# Fitting a helical minibinder to a tRNA methyltransferase

This site asks a binder to cover greasy side chains while accommodating histidines, charged groups and exposed backbone, all spread across strands, helices and loops. Burying nonpolar surface is generally favorable, but burying a polar group without a partner carries a cost. The target is a tRNA (cytidine(34)-2'-O)-methyltransferase from Pseudomonadota, and the 77-residue minibinder meets it with helices 1 and 3.

Target sequence: MFHVALFEPEIPHNTGNIIRLCANTGCILHLIGPLGFELSDKSLKRAGLDYHSLTKIITYSKWENFESEMKSFQWIVFSTKGNKNYDTMRYTPNSVLIFGPETRGLPAEIVNTFNDCQQTARIPMTKNSRSINLSNAVAIAVYEAWRQNNFNHDHGSSAHLQHP

Starting binder: GAEEEIAFFNEAYSEALDIEGVVADPDATPREMEEALRRLERLAERLRRRIARGGASKPVKAVYRFAQILLAYVRSQ

Predicted complex (target, then binder):
């Protein structure tokens, strides 16, 4: 499926929701530290996480470790300052969807680098709207990426409708 | 190379997700469950061998942990 990367996430409730989303959609979740919370079982139990969800999580102590590990993947940076609408990006199993921390966003250096390469995506909002909650932004991006890839690995009733 | 590692990861993870779908399906037949177990055992062995050679990526290692958890789940049923 796809890779979701959270840069220095701050709010455990959002990360818990994203862990559950990634488990339900078959995404590998990358958590790039320092984190604003502990990854103890208690801090995540409120999200209803099972052990299977936790095995799809990769943690990194800092950005440079993630960058080194994932440098050959297609990086798509999500930012309110992105230069392309999220639905116009091409998503593949090589795609890594990168999101910033809730209160600070991604460092401007990171966003500006990807703006120059047209690999920055924004999620459209109406005028005078506040920023979209991180877990909602991830869900919107993942489902567009999954739609473009024909909802591969969907185990619901729609998989049965692919046969005549 | 990096391209080969990404291709190995994608193939292994796609297989793991397909197997998860079968074993989580309440309507799965005993025959489908038996086939899923055999597929899962082969997948876990492939991943183990890849990791044993050294240089496996963190995503490949995550798929191996996922496959081992699925094995434990299926065997407990």
């Amino acid at each position: 499926m796809f890779h979701v990367a959270l840069f220095e996430p701050e709010i455990p409730h959002n990360t818990g929701n994203i862990i559950r989303l990634c488990a339900n959609t078959g995404c590998i979740l990358h958590l790039i530290g320092p984190l604003g919370f502990e990854l103890s079982d208690k801090s995540l139990k409120r999200a209803g996480l099972d052990y299977h969800s936790l095995t799809k999580i990769i943690t990194y102590s800092k950005w440079e470790n993630f960058e080194s590990e994932m440098k050959s993947f297609q990086w798509i940076v999500f930012s309110t300052k992105g230069n392309k609408n999220y639905d116009t990006m091409r998503y593949t199993p090589n795609s890594v969807l990168i999101f910033g921390p809730e209160t600070r966003g991604l460092p401007a250096e990171i966003v500006n680098t990807f703006n120059d390469c047209q690999q920055t995506a924004r999620i459209p909002m109406t005028k005078n709207s506040r920023s979209i909650n991180l877990s909602n932004a991830v869900a919107i991006a993942v489902y567009e990426a999954w739609r473009q890839n024909n909802f591969n690995h969907d185990h619901g009733s729609s998989a049965h409708l692919q046969h005549p | 190379g990096a391209e080969e590692e990404i291709a190995f990861f994608n193939e292994a993870y796609s297989e793991a997700l397909d197997i998860e779908g079968v074993v989580a399906d309440p309507d799965a037949t005993p025959r489908e469950m038996e086939e899923a177990l055999r597929r899962l055992e082969r997948l876990a062995e492939r991943l183990r061998r890849r990791i044993a050679r050294g240089g496996a990526s963190k995503p490949v290692k995550a798929v191996y942990r996922f496959a081992q958890i699925l094995l434990a789940y299926v065997r407990s049923q």

Every structure and every effect on binding described here comes from computation, with no experimental measurement behind it. Each design applies its swaps to the current lead, the best binder so far, and is compared with it. Swaps always refer to binder residues.

## Design 1: L17N

Is the L17N variant expected to bind better or worse than the starting binder?

Prediction: Worse; binding drops.

Binder L17, on helix 1, rests against target G26 and H153, and its backbone hydrogen bonds to target H155. With asparagine, the binder cannot be placed reliably. A shorter, polar side chain probably covers this patch less well than leucine.

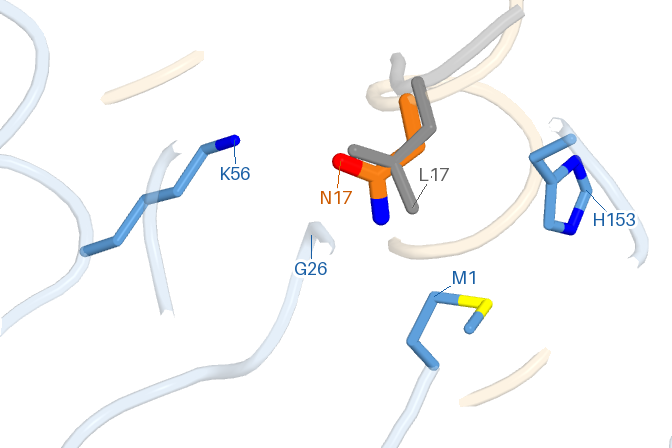
L17N, with the old side chain in gray, the new one in orange and target M1, G26, K56 and H153 in blue. Each close-up shows one of several predicted models, with close polar atoms joined by dashes; the text counts only contacts that most of the models share.

## Design 2: L17K

Could L17K boost predicted affinity?

Prediction: No, it likely reduces binding.

Lysine offers a hydrocarbon stretch, but it is unbranched and ends in a charge. Leucine's contacts with target G26 and H153 give way to an uncertain complex. Together with the asparagine result, this suggests that the position prefers a nonpolar side chain.

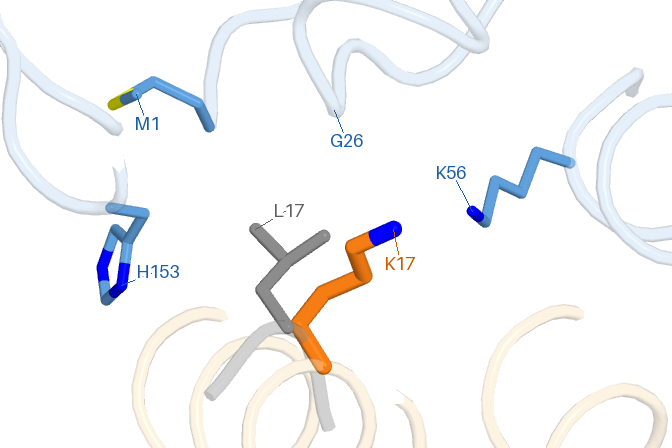
L17K beside target M1, G26, K56 and H153.

## Design 3: I6S

Is the computed effect of I6S on affinity enhancing, neutral or detrimental?

Prediction: Detrimental.

Near the start of helix 1, binder I6 lies against target loop residues S72 and F73. Serine is too small and polar to offer an aromatic ring the same surface, which may be why no dependable binding arrangement emerges.

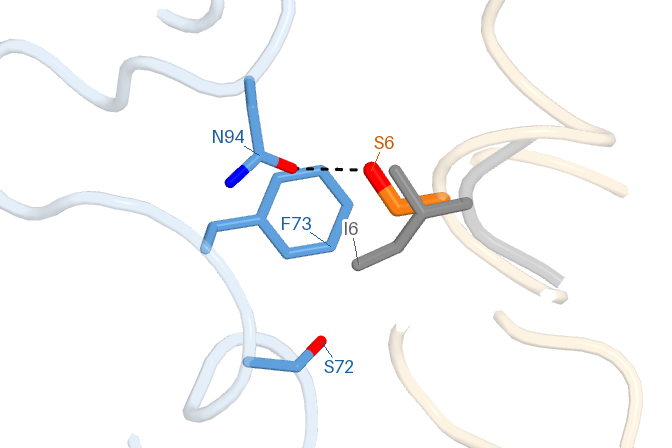
I6S with target S72, F73 and N94.

## Design 4: Y13T + A62R

If Y13T + A62R were the only difference from the current lead, would predicted binding remain the same?

Prediction: No, it would decrease.

Binder Y13, on helix 1, touches target G26 and I28 and hydrogen bonds to the G26 backbone. Binder A62, on helix 3, sits against target I58. The variant's placement is unresolved. Threonine may lack reach, or arginine may crowd a spot suited to a methyl group; the pair cannot separate these explanations.

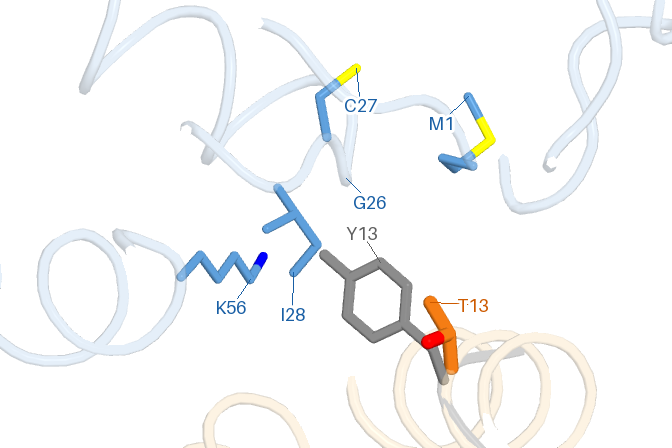
Y13T, overlaid on the earlier pose, with target M1, G26, C27, I28 and K56.

## Design 5: R65L + Y73N

Would R65L + Y73N be expected to tighten or loosen binding?

Prediction: Loosen it.

Both positions are on helix 3. Binder R65 only grazes target T55 and I57, and binder Y73 has no consistent partner, yet the variant finds no reliable fit. These sparse contacts do not explain the loss, and neither swap can be singled out.

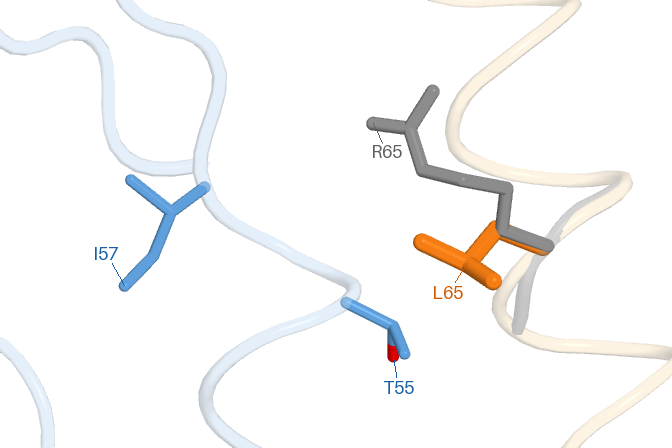
R65L, superimposed on the earlier pose, near target T55 and I57.

## Design 6: A2Q + I6T

Might A2Q + I6T strengthen the modelled interaction?

Prediction: No, it likely weakens it.

On helix 1, binder A2 just brushes target S72, while binder I6 covers target S72 and F73. After the swaps, the complex is poorly defined. Threonine keeps isoleucine's branching but is smaller and carries a hydroxyl. That echoes I6S, although A2Q may contribute too.

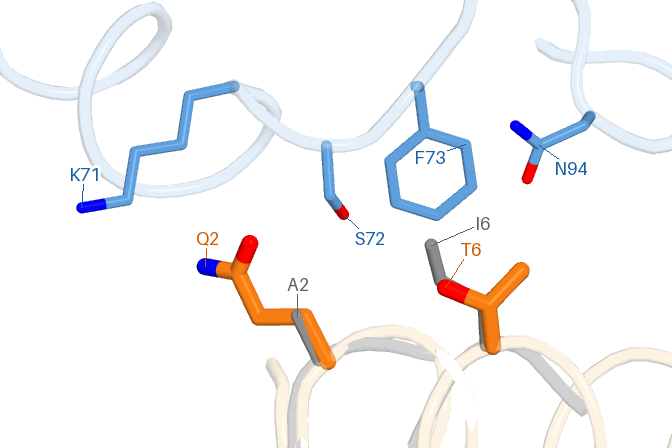
A2Q + I6T with target K71, S72, F73 and N94.

## Design 7: P59A

How should P59A be classified: favorable, neutral or unfavorable for predicted affinity?

Prediction: Unfavorable.

Binder P59, early in helix 3, nestles among target H3, I58 and E69. The alanine variant has no trustworthy docking position. Proline's ring provides both a compact packing surface and a restrained backbone, and losing either could matter.

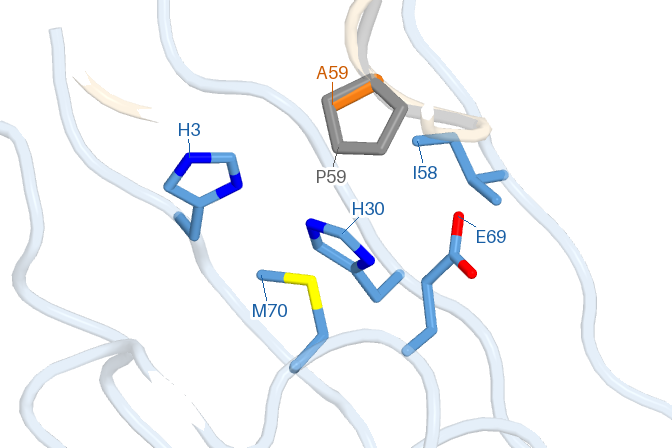
P59A among target H3, H30, I58, E69 and M70.

## Design 8: Y13I

With Y13I as the only change, does computed binding hold steady?

Prediction: No, it decreases.

Isoleucine can supply nonpolar contact, but its side chain cannot reproduce tyrosine's hydrogen bond to the target G26 backbone. The binder's position becomes uncertain. This single swap suggests that greasiness alone is insufficient here, and that a ring, a polar group or both are useful.

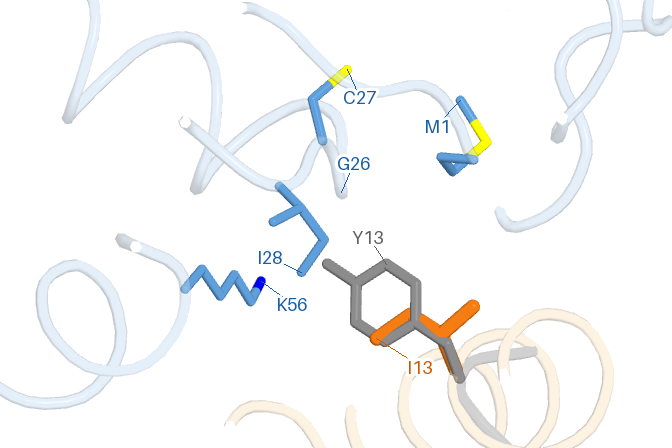
Y13I, placed on the earlier pose, with target M1, G26, C27, I28 and K56.

## Design 9: I69R

Should the I69R variant be expected to bind better or worse than the current lead?

Prediction: Better; binding improves.

Binder I69, on helix 3, contacts target helix residues Y51 and T55. Arginine keeps only the T55 contact, so the contacts do not account for the gain. A longer side chain without branching near the backbone may suit this helical position better. I69R is carried forward into the current lead.

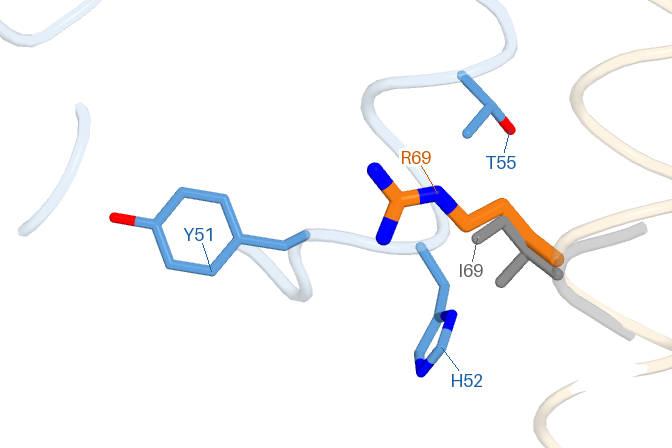
I69R facing target Y51, H52 and T55.

## Design 10: E20L

Could E20L raise predicted affinity?

Prediction: No, it likely reduces binding sharply.

Binder E20, on helix 1, forms a salt bridge with target K56 in the starting complex, although the two hardly meet in the current lead. With leucine, no convincing complex forms in the model. Losing a negative charge near that lysine may matter, but so faint a contact does not explain so large a drop.

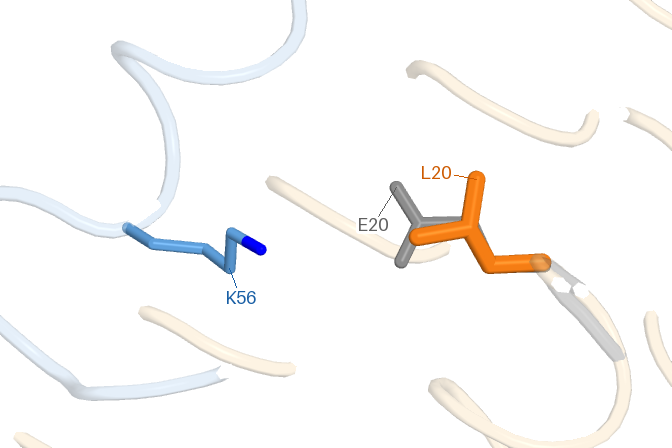
E20L, overlaid on the earlier pose, beside target K56.

## Design 11: G21A + F66W

Is G21A + F66W computed to be enhancing, neutral or detrimental?

Prediction: Detrimental.

On helix 1, alanine turns binder G21's glancing contact with target H155 into real packing. On helix 3, tryptophan lies against target K56, as binder F66 does. The added contact does not yield a better design, and the pair alone cannot show which swap is costly.

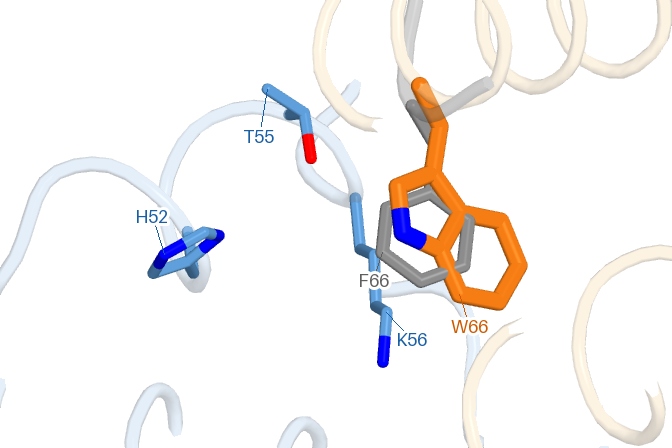
F66W with target H52, T55 and K56.

## Design 12: F66W

If F66W is made by itself, does predicted binding stay level?

Prediction: No, it falls.

Tryptophan keeps phenylalanine's contact with target K56 and adds target T55. This swap is therefore enough to cause a loss without G21A. The contacts offer no clear cause, though the larger ring system may sit less comfortably along the lysine's hydrocarbon chain.

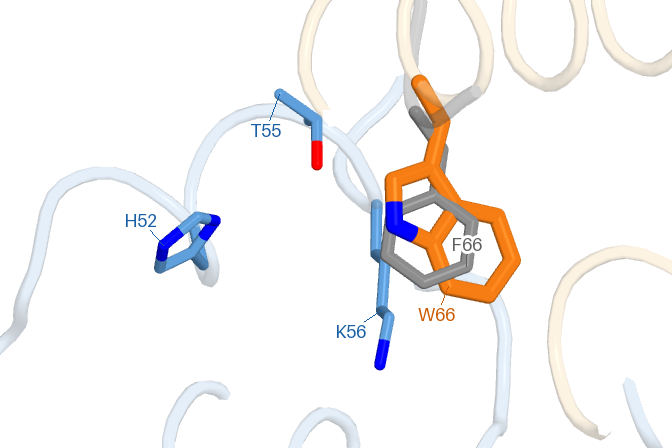
F66W alongside target H52, T55 and K56.

## Design 13: F9D + Y13W

Is F9D + Y13W expected to bind more or less tightly than the current lead?

Prediction: Much less tightly.

These residues lie one turn apart on helix 1. Binder F9 covers target H3 and I28, while binder Y13 touches target M1, G26 and I28 and hydrogen bonds to the G26 backbone. The variant cannot be docked with confidence. Aspartate would put a charge against a greasy strand residue, and tryptophan would change the ring's size and donor position. Either could be responsible.

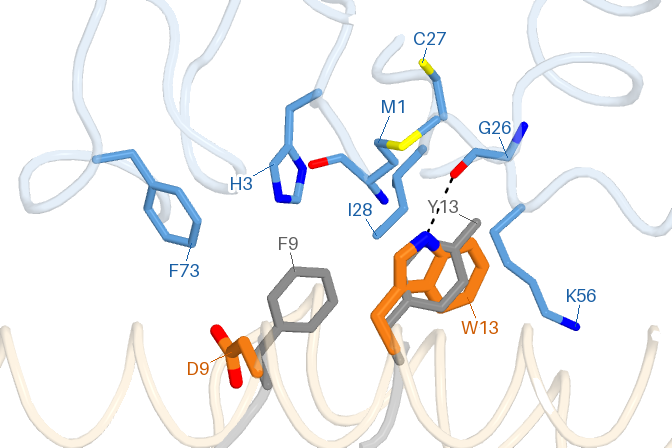
F9D + Y13W with target M1, H3, G26, I28 and F73.

## Design 14: S57Y + R65N

Can S57Y + R65N improve modelled binding?

Prediction: No, it likely reduces binding greatly.

Binder S57, in the loop before helix 3, skims target E69, and binder R65 makes only light contact with target T55 and I57. The variant has no well-defined placement, which those weak contacts do not explain. Tyrosine might crowd the loop, or asparagine might lack arginine's reach.

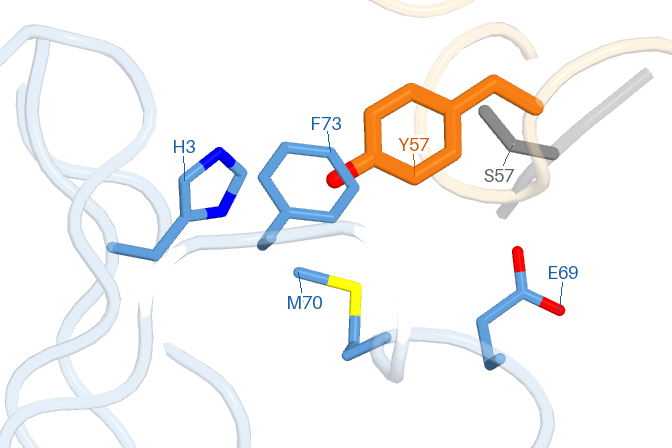
S57Y, superimposed on the earlier pose, near target H3, E69, M70 and F73.

## Design 15: Y13H + R69F

Is the predicted effect of Y13H + R69F enhancing, neutral or detrimental?

Prediction: Strongly enhancing.

Binder H13 keeps tyrosine's contact with target I28 and its hydrogen bond to the target G26 backbone. At target M1, packing gives way to a second backbone hydrogen bond. Histidine's compact ring has two nitrogens, which plausibly suits these exposed backbone groups.

Where binder R69 touches only target T55, F69 reaches target Y51, H52, T55, L161 and Q162. Its flat ring appears to span the target's helix and C-terminal tail. Binder R65 also gains a hydrogen bond to the target I57 backbone. Neither swap is tested alone, so the credit belongs to the pair, and both pass into the current lead.

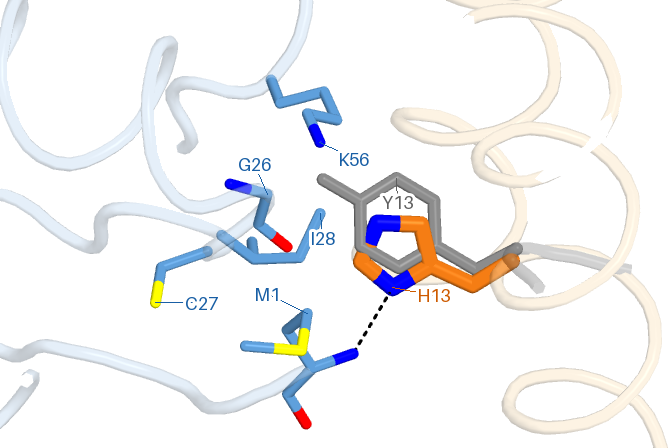
Y13H with target M1, G26, C27, I28 and K56.

## Design 16: F66W

Would F66W leave predicted binding unchanged in this new setting?

Prediction: No, it would decrease.

Either ring rests on target K56. Elsewhere, binder H13 gains packing with target M1 and binder E20 forms a salt bridge with target K56. These additions do not explain the decline, but phenylalanine is now preferred in two different leads.

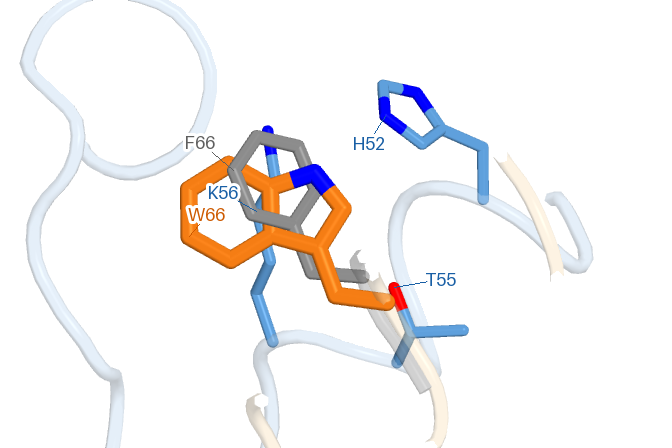
F66W near target H52, T55 and K56.

## Design 17: P59L + F66W

Is P59L + F66W computed to bind better or worse than the current lead?

Prediction: Far worse.

Leucine retains binder P59's contacts with target H3, I58 and M70, loses target E69, and adds target I28 and F73. Binder W66 stays on target K56. The side gains seen with F66W alone recur, and binder K58 adds a hydrogen bond to the target T59 backbone, but binder S14 loses its bond to target H153.

The drop exceeds that of F66W alone, pointing to an extra cost from P59L. Since alanine also fares poorly, proline's shape or rigidity probably matters more than bulk.

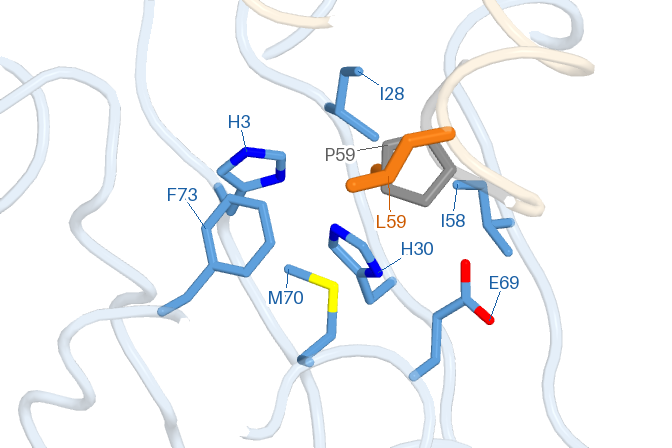
P59L among target H3, I28, I58, E69, M70 and F73.

## Design 18: L17N + G21A

Could L17N + G21A boost predicted affinity?

Prediction: No, it likely cuts binding steeply.

Binder L17 packs with target M1, G26 and H153. Asparagine keeps only H153 and adds a hydrogen bond to target K56. Binder A21 brushes target H153 and H155, where glycine brushes only H155. Binder S14 also loses its bond to target H153, and binder F69 slips off target Y51. The earlier L17N result suggests that lost nonpolar coverage contributes, though G21A's share is unknown.

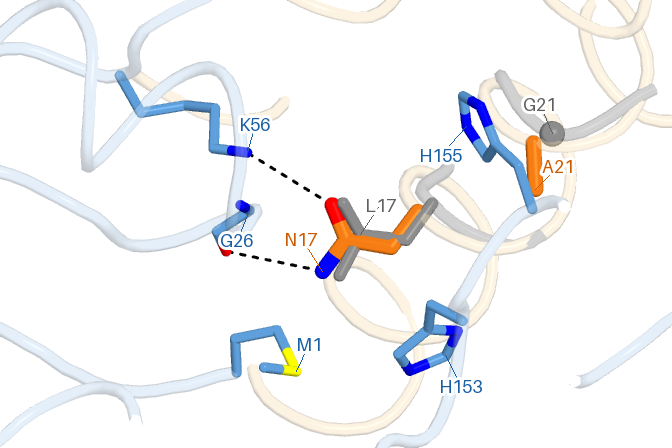
L17N + G21A with target M1, G26, K56, H153 and H155.

## The overall best design

Design 15 ranks highest. It differs from the start by Y13H + I69F, has a confidently modelled interface, and is predicted to bind far better.

Final binder: GAEEEIAFFNEAHSEALDIEGVVADPDATPREMEEALRRLERLAERLRRRIARGGASKPVKAVYRFAQFLLAYVRSQ

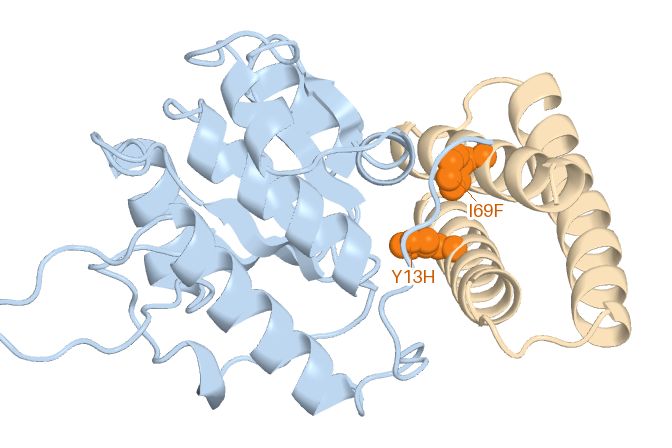
The final complex, with the target pale blue, the binder pale orange and the side chains that differ from the start as orange spheres.

## What this target wants from a binder

On binder helix 1, the predictions favor nonpolar side chains at I6, against target S72 and F73, and at L17, against target M1, G26 and H153. Binder F9 covers target H3 and I28, though it is never changed alone. Position 13 appears to suit a ring that can hydrogen bond to target backbone, with histidine in the best design. Binder E20, which finally bonds to target H52, is preferred over leucine. Untested polar contacts link binder N10 to target N94, and binder S14 and D18 to target H153.

On binder helix 3, the predictions favor proline at 59 and phenylalanine at 66. The best design keeps a small A62 against target I58, K58 along target I58, Y60 and E69, and R65 bonded to the backbone of target T55 and I57. Its F69, favored together with H13, spans the target's helix and tail, while binder A72 and Y73 meet target P164 and L161, respectively.

The predictions argue against polar replacements at binder positions 6 and 17, isoleucine at 13, leucine at 20, alanine or leucine at 59, and tryptophan at 66. Extra contacts alone are a poor guide, since several designs gain them and still lose predicted affinity.